Sequence substitutions in a designed minibinder against an insect MADF domain

The target was a MADF domain-containing protein from Obtectomera, possibly one domain of a longer chain: MSISWSNEETFKFIDLYQSEPAIWDPNNALHKDKNKVNDAWNRIADSLQIPVSELKKKETLMSAFRMHLKKTRFDPIWYGRRRNL

The starting binder was a helical minibinder of 92 residues: PDEFIATLRRLAEESDNPELVGKIIDFLERIMPNAEEHPDDPEGVDHMFLLIGLIAEQLSPENAEELMRAFAESERVQRILRRVREALEAQQ

This is the structural model for those sequences.
């Protein structure tokens, strides 16, 4: 519930996310530079007026999505592997 | 396009905000090849899951379950997840 954005916020997020290819494009020259990728996330957070901690709660959205997959007897390799040491 | 994306676009027409959902699907379709081509970069799957989760939030509970089933049954998605798992295992 608290992780749900308004339609306006979601539109703006998608536009900003697309405008930061360092985050999502493995061919971008800055993609491997963790400081530059973090700077890109901070720019998105500042533009949305949403704290970085709230953006990180989108991993929580992924966790809820994974719980839905468990209900359909789907257990994605990603969920199981990423959680192990 | 593939069957998973076609299913998402059909479900988008039933959402309360088809323009928003369509925009998210467009970006998902743009980034899925990155996840396929770069399984050693696990962030590609994280981006894919983020966008799919945002789509699911816009759907009725019934249509979100149909999305989850389509995701689970997509050979393309399963191939991506297997390749990423294999790449992570090779790092150990």
């Amino acid at each position: 519930m608290s992780i749900s954005w308004s339609n306006e916020e979601t539109f703006k997020f998608i536009d900003l996310y697309q405008s930061e290819p360092a985050i999502w494009d493995p061919n971008n020259a800055l993609h491997k530079d963790k400081n530059k990728v973090n700077d890109a996330w901070n720019r998105i957070a500042d533009s949305l007026q949403i704290p970085v901690s709230e953006l990180k709660k989108k991993e929580t959205l992924m966790s809820a999505f994974r719980m839905h997959l468990k209900k359909t007897r789907f257990d994605p390799i990603w969920y199981g592997r990423r959680r192990n040491l | 396009p593939d069957e998973f994306i076609a299913t998402l676009r059909r479900l988008a027409e039933e959402s309360d905000n088809p323009e928003l959902v369509g925009k998210i699907i467009d970006f998902l379709e743009r980034i899925m090849p990155n996840a396929e081509e770069h399984p050693d970069d696990p962030e590609g799957v994280d981006h894919m899951f983020l966008l799919i989760g945002l789509i699911a939030e816009q759907l009725s509970p019934e249509n979100a379950e149909e999305l989850m089933r389509a995701f689970a049954e997509s050979e393309r998605v399963q191939r991506i997840l297997r390749r990423v798992r294999e790449a992570l295992e090779a790092q150990q």

The modelled site on the target was largely aromatic and hydrophobic. Its helices presented Phe11, Phe13, Ile14, Tyr17, Trp24, Met62, Phe65 and Trp78, and polar or charged groups such as Asn7, Asp15, Gln18 and His31 lay among or beside them. Helices 2 and 3 of the binder supplied most of the starting contacts. On helix 2, Leu20, Lys23, Phe27 and Ile31 faced target residues from Asn7 to Trp24; on helix 3, His47, Phe49, Leu50 and Leu51 met Phe13, Tyr17, Ile23, Trp24, Met62 and Phe65. Helices 4 and 5 added a few contacts at Phe65, His68, Phe74 and Trp78. No binding was measured: structures and outcomes alike were computed by a prediction model. Each trial was compared with the best design so far, called the reference.

Trial 1. With the substitutions Ile52Ser, Gln58Arg and Ala72Asn, the binder was predicted to bind the target more readily, and it became the reference. Position 58, on helix 3, had only grazed target Asn7 as glutamine. As arginine, its side chain hydrogen-bonded to Asn7 and to the backbone of Trp5. The other two substitutions gave up contacts: Ser52 lost the packing of Ile52 against Phe65, and Asn72, on helix 4, exchanged packing on Phe74 for a slight touch on Asp75. Binder Asn34 also lost its hydrogen bond to the Trp24 backbone. The longer, charged arginine may have outweighed these losses, though the three changes were not separated.

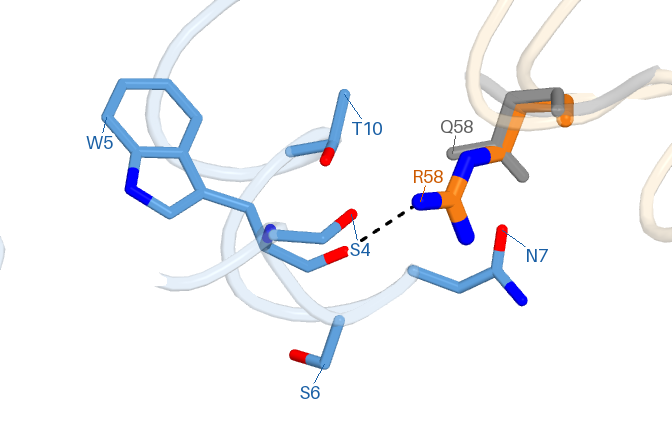
Close-up of Gln58Arg, with the old binder laid onto the new pose: old side chain gray, new one orange, and target residues Ser4, Trp5, Ser6, Asn7 and Thr10 blue. Throughout, dashed lines are the polar contacts of just the one model drawn; the description keeps to bonds found in a majority of the models.

Trial 2. The variant with Leu51Ile, Glu57Lys and Leu67Tyr was set against the reference, and its predicted binding was found to be inferior; the reference stood. Ile51 kept the packing of Leu51 on target Tyr17, and position 67 had no steady target contact before or after. On helix 3, Glu57 had lightly touched Ser4 and Trp5, whereas Lys57 lightly touched Ile3 and Met62. Arg58 lost its hydrogen bond to the Trp5 backbone but gained one to Thr10, and Asn34 regained its bond to the Trp24 backbone. Contacts were thus both won and lost, and they did not clearly explain the result.

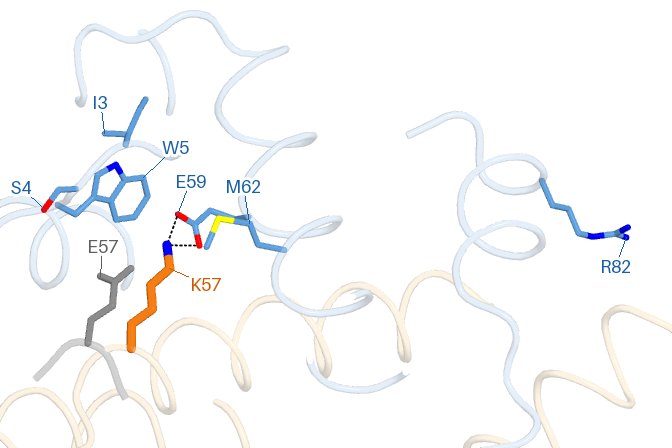
Close-up of Glu57Lys, with target residues Ile3, Ser4, Trp5, Glu59, Met62 and Arg82.

Trial 3. The predicted effect on affinity of Leu20Phe, Phe49Leu and Leu81Lys was strongly detrimental, and the reference was kept. On helix 2, Phe20 still packed on Thr10 and Phe11 and reached Ile14, but it no longer met Asn7. On helix 3, Phe49 had packed on Phe65 and Trp78, while Leu49 merely brushed Met62. On helix 5, Lys81 lost the contact of Leu81 with Phe74. Binder residues Glu19 and Lys23 also came away from Phe11. The loss of an aromatic ring at position 49 probably contributed, although its share could not be isolated.

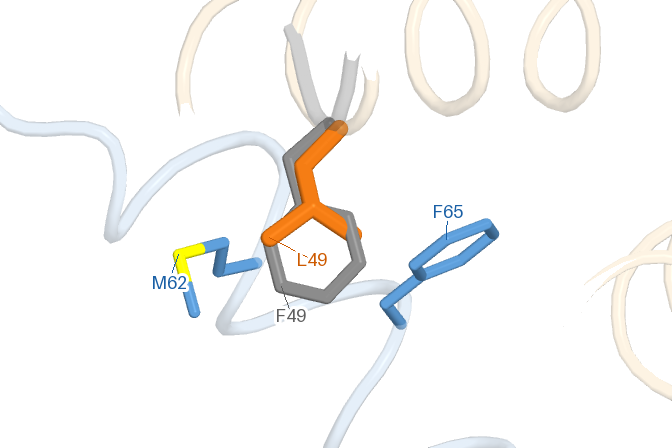
Close-up of Phe49Leu, with the old binder laid onto the new pose and target residues Met62 and Phe65.

Trial 4. With His47Phe, Glu57Pro and Arg85His in place, binding of the binder to the target would probably be severely compromised, according to the model; the reference was unchanged. The His47 side chain, on helix 3, had hydrogen-bonded to Tyr17 and to the backbone of Ile23 while packing on Tyr17, Ile23 and Trp24. Phe47 kept all the packing and lost both hydrogen bonds, as expected of a nonpolar side chain, and this may have been part of the cost. Pro57 lost the light contacts of Glu57, whereas His85 gained packing on Trp78. Leu50 and Leu51 both came away from Tyr17.

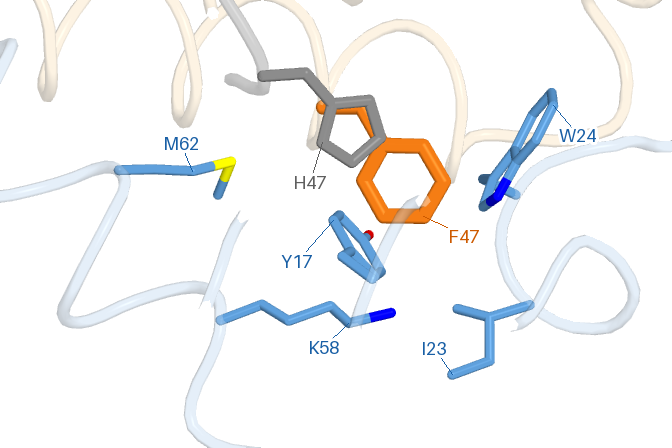
Close-up of His47Phe, with target residues Tyr17, Ile23, Trp24, Lys58 and Met62.

Trial 5. With Leu20Tyr, Phe27Leu and Leu81Ala, the binder was predicted to bind the target far less readily, so the reference remained in place. In the reference, Leu20 packed on Asn7, Thr10 and Phe11; Phe27, also on helix 2, on Tyr17, Gln18 and Trp24; and Leu81 on Phe74. The model gave no reliable placement for the variant, so its new contacts could not be described. Leucine lacks the aromatic ring that Phe27 set among these target residues, which may have contributed.

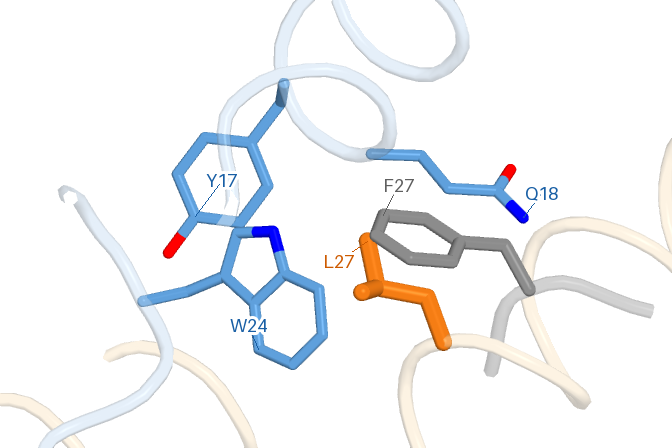
Close-up of Phe27Leu, with target residues Tyr17, Gln18 and Trp24.

Trial 6. The variant with Leu20Met, Phe27Asn and Phe49Val was set against the reference, and its predicted binding was found to be far inferior; it was not carried forward. All three positions had packed on the target: Leu20 on Asn7, Thr10 and Phe11, Phe27 on Tyr17, Gln18 and Trp24, and Phe49 on Phe65 and Trp78. Again the modelled pose was too uncertain to read. Two aromatic side chains had been removed at once, one for a polar residue and one for a smaller aliphatic, and this offers a plausible but unseparated explanation.

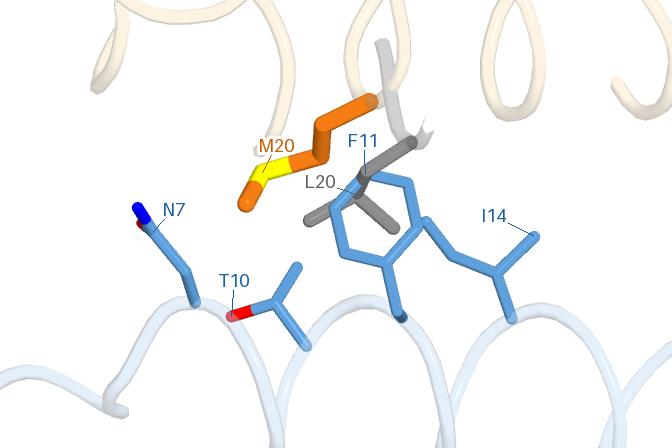
Close-up of Leu20Met, with target residues Asn7, Thr10, Phe11 and Ile14.

Trial 7. The predicted effect on affinity of Phe27Leu, Phe49His and Leu88Met was detrimental, and the reference was retained. Leu27 still packed on Tyr17 and Gln18 but lost Trp24. His49 left Phe65 and Trp78 and packed on Arg66 instead. Met88, on helix 5, lightly touched Trp78 and Arg82, where Leu88 had made no steady contact. Leu50 and Leu51 lost Tyr17, and Lys23 lost Ile14. Reduced hydrophobic contact is a likely reason. Because Phe27Leu gave a readable pose here, it need not have been the whole cause of the heavier loss in trial 5.

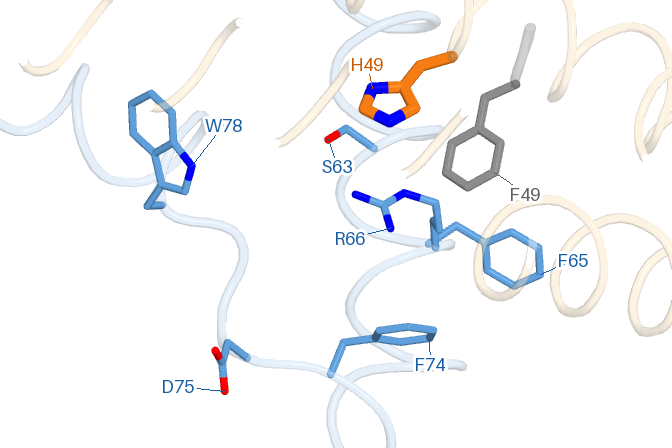
Close-up of Phe49His, with target residues Ser63, Phe65, Arg66, Phe74, Asp75 and Trp78.

Trial 8. With Leu51Arg, Phe71Val and Leu88Thr made, binding would probably be severely compromised, in the model's estimate; the reference stood. Only Leu51, on helix 3, had a steady target contact beforehand, packing on Tyr17. Phe71 and Leu88, on helices 4 and 5, had none. No dependable pose was obtained for the variant. Placing a large, charged arginine where a leucine had packed may have been unfavorable, but the other two substitutions could not be excluded.

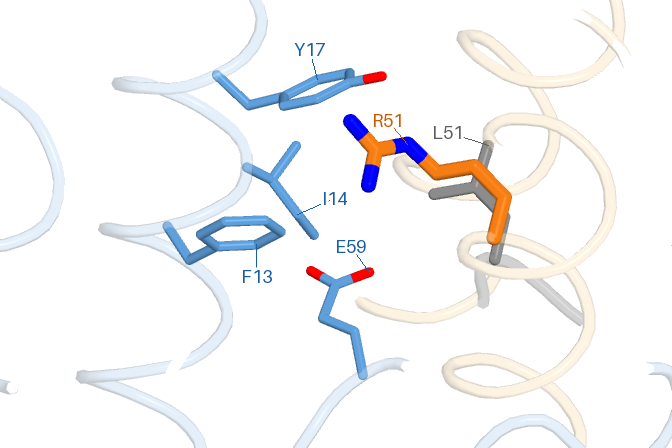
Close-up of Leu51Arg, with target residues Phe13, Ile14, Tyr17 and Glu59.

Trial 9. With Ile31Ala, Arg58His and Leu81Phe, the binder was predicted to bind the target far less readily, and the reference was left as it was. Ile31 had packed on Trp24 from helix 2, Arg58 had hydrogen-bonded to Asn7 and the Trp5 backbone, and Leu81 had packed on Phe74. What replaced these contacts is unknown, since the prediction did not settle on a pose. Histidine is shorter than arginine and may not have reached the same partners, while alanine offered Trp24 less surface.

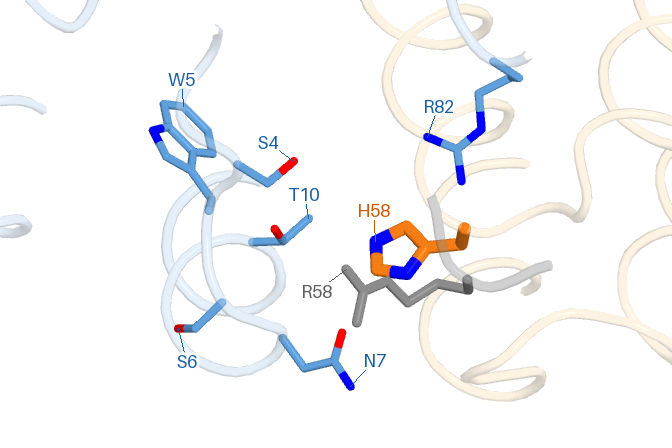
Close-up of Arg58His, with target residues Ser4, Trp5, Ser6, Asn7, Thr10 and Arg82.

Trial 10. The variant with Asn17Leu, His38Thr and Gly53Trp was set against the reference, and its predicted binding was found to be inferior; the reference was kept. In the loop before helix 2, Leu17 held the contact with Asn7 and added Phe11. Thr38 packed on Pro26 as His38 had done, and position 53 made no steady contact in either form. Elsewhere, Leu20 lost Asn7 and Arg58 lost its hydrogen bond to the Trp5 backbone. That lost polar contact may have mattered more than the packing gained at position 17.

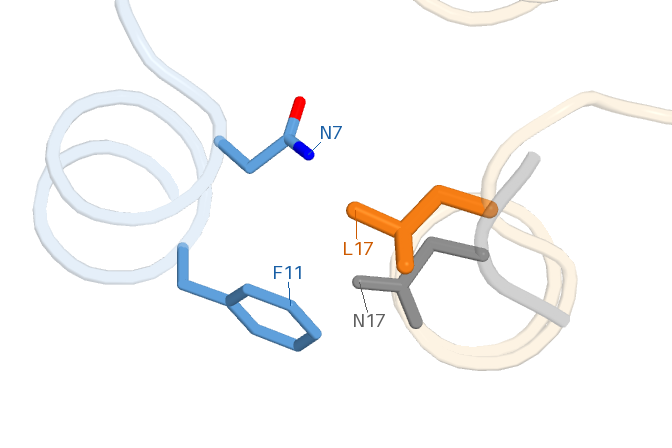
Close-up of Asn17Leu, with target residues Asn7 and Phe11.

Trial 11. The predicted effect on affinity of Leu51Val, Glu57Asn and Glu65Trp was strongly detrimental, and the reference did not change. The smaller Val51 only grazed Tyr17, on which Leu51 had packed. Asn57 lightly touched Leu61 instead of Ser4 and Trp5, and Trp65, on helix 4, gained packing on His68. Phe27 also gained Ile14, and Arg58 gained a hydrogen bond to Thr10, while Ile24 lost Ile14. Weaker packing at position 51 may have contributed, but the contacts did not account for so large a loss.

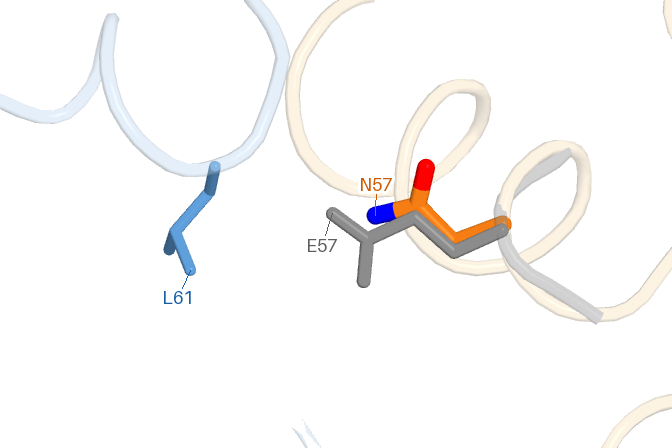
Close-up of Glu57Asn, with the old binder laid onto the new pose and target residue Leu61.

Trial 12. With His47Trp, Glu57Ser and Phe71Lys made, binding would probably be severely compromised, as modelled; the reference was retained. His47 had combined packing on Tyr17, Ile23 and Trp24 with two hydrogen bonds, Glu57 had made only light contacts, and Phe71 had made no steady one. The variant's pose could not be trusted. Tryptophan is bulkier than histidine and has a single polar group in its side chain, so it may not have replaced both hydrogen bonds.

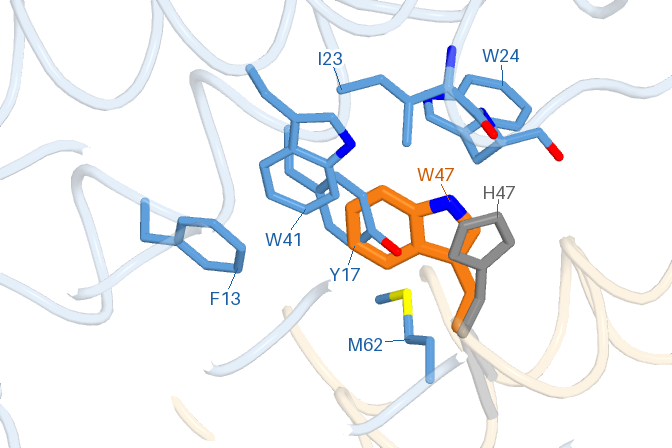
Close-up of His47Trp, with the variant laid onto the earlier design's pose and target residues Phe13, Tyr17, Ile23, Trp24, Trp41 and Met62.

Trial 13. With Lys23Phe, Phe27His and Arg85Pro, the binder was predicted to bind the target far less readily, and the reference was held. Lys23, on helix 2, had formed a salt bridge with target Asp15 while packing on Phe11 and Ile14. Phe23 packed on all three but could not pair with the negative charge, a probable part of the loss. His27 kept the packing of Phe27 and even gained a hydrogen bond to Gln18. Pro85 lost a light touch on Phe74, and Leu50 and Leu51 again came away from Tyr17.

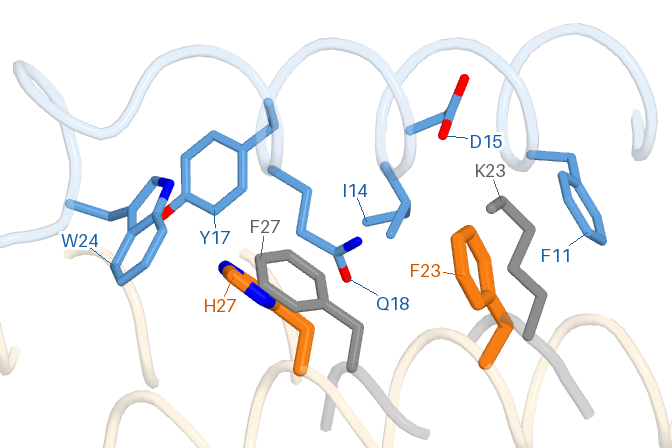
Close-up of Lys23Phe and Phe27His, with target residues Phe11, Ile14, Asp15, Tyr17, Gln18 and Trp24.

Trial 14. The variant with Glu13Ala, Arg58Lys and Leu67Gln was set against the reference, and its predicted binding was found to be superior; it became the new reference. Lys58 preserved both hydrogen bonds of Arg58, to Asn7 and to the Trp5 backbone, and also packed on Thr10. Positions 13 and 67, on helices 1 and 4, had no steady target contact before or after. Lysine, also long and positively charged, evidently suited this polar corner in the model, but the other two substitutions may have helped in ways the contacts did not show.

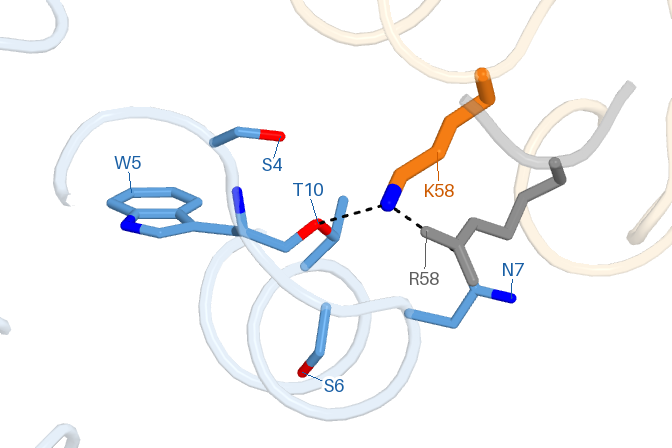
Close-up of Arg58Lys, with target residues Ser4, Trp5, Ser6, Asn7 and Thr10.

Trial 15. The predicted effect on affinity of Glu43Asp, Met68Ala and Asn72Ala was detrimental, and the reference stayed. At the start of helix 3, Glu43 had lightly touched Ile23 and His31, whereas Asp43 packed on His31. Positions 68 and 72, on helix 4, made no steady target contact in either form. The one recorded change in contact was therefore a gain, and the contacts left the poorer prediction unexplained.

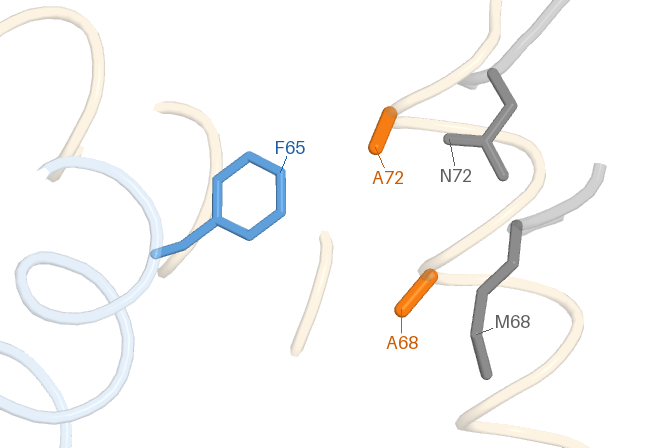
Close-up of Asn72Ala and Met68Ala, with the old binder laid onto the new pose and target residue Phe65.

Trial 16. With Glu43Arg, Leu50Pro and Leu81Lys made, binding would probably be severely compromised, by the model's reckoning; the reference was not replaced. Leu50, on helix 3, had packed on Phe13 and Tyr17, Glu43 had made light contacts, and Leu81 no longer had a steady one. The variant yielded no trustworthy pose. Proline cannot donate a backbone hydrogen bond and tends to disturb helices, so Leu50Pro is a reasonable suspect, though not an isolated one.

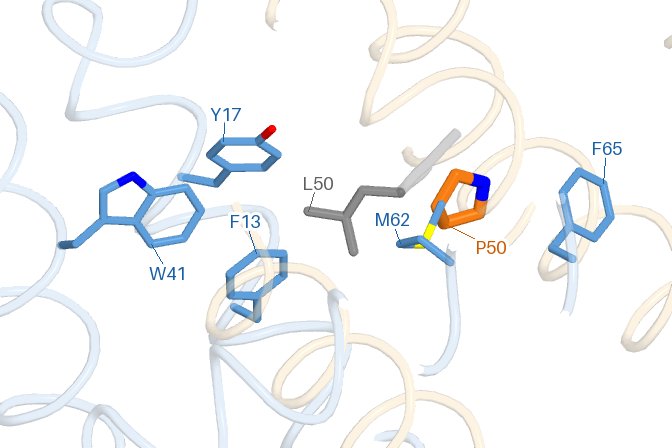
Close-up of Leu50Pro, with the variant laid onto the earlier design's pose and target residues Phe13, Tyr17, Trp41, Met62 and Phe65.

Trial 17. With Glu43Ser, Leu50Ile and Met68Ala, the binder was predicted to bind the target more readily, and it was adopted as the reference. Ser43 kept the light contacts of Glu43. Ile50 only grazed Phe13, Tyr17 and Met62, a weaker hold than that of Leu50. Ala68 now packed on His68 and Leu69, and nearby Ala56 and Gln67 gained Phe65 while Glu65 gained His68. Asp41 lost its packing on His31, and Asp46 lost a salt bridge with Arg66. The added contacts around helix 4 may have tipped the balance, but Met68Ala alone cannot be credited, since it also occurred in trial 15.

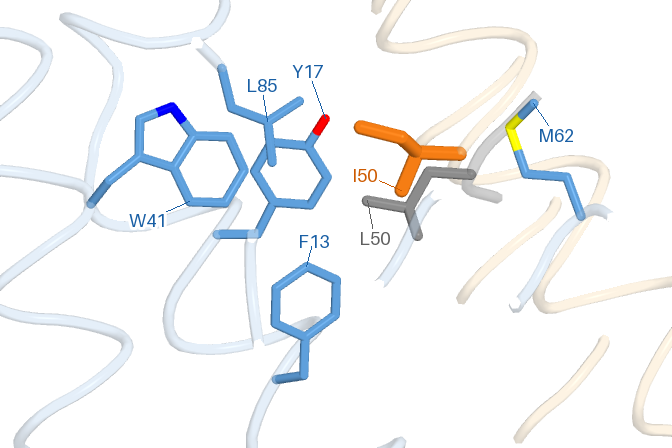
Close-up of Leu50Ile, with target residues Phe13, Tyr17, Trp41, Met62 and Leu85.

The design from trial 17 was the overall best, and its predicted binding was far better than that of the starting binder: PDEFIATLRRLAAESDNPELVGKIIDFLERIMPNAEEHPDDPSGVDHMFILSGLIAEKLSPENAEEQARAFNESERVQRILRRVREALEAQQ

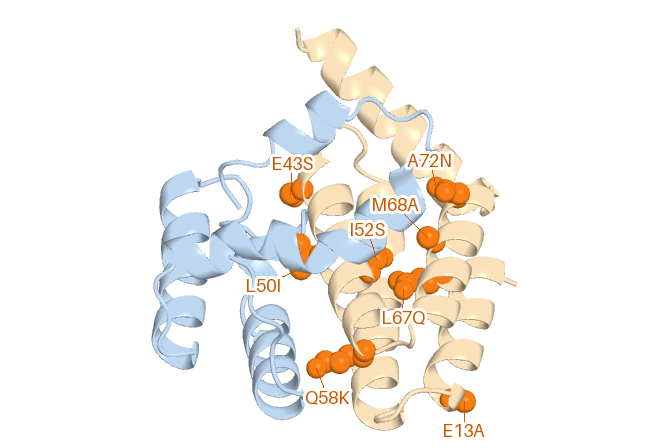
The whole final complex, with the target pale blue, the binder pale orange, and the side chains that differ from the start shown as orange spheres.

Taken together, the predictions favor a binder that lays a hydrophobic face against this target and places a few polar or charged groups precisely. On helix 2, they favor keeping leucine at position 20 against Asn7, Thr10 and Phe11, a large aromatic at 27 against Tyr17, Gln18 and Trp24, and lysine at 23 beside Asp15. On helix 3, they favor histidine at 47, which both packs and hydrogen-bonds, phenylalanine at 49 near Phe65, and leucine at 51 against Tyr17. Every replacement tried at these six positions belonged to a variant predicted to bind less well, but always alongside other substitutions, so the importance of each remains an inference.

Position 58 favored a long, positively charged side chain that reaches Asn7 and the Trp5 backbone: arginine and then lysine appeared in improved predictions, and histidine in a much poorer one. Position 50 accepted isoleucine but not, it seems, proline. At position 43, serine accompanied a gain, while aspartate and arginine accompanied losses. Changes at positions 57 and 81 also appeared only in poorer predictions, even though Glu57 touched the target lightly; caution is advisable there. The predictions advise against removing aromatic rings from the central face, burying charge against Tyr17, or giving up the paired charge at Asp15. They also show that counting contacts is not enough, since some variants gained contacts and were still predicted to bind less well.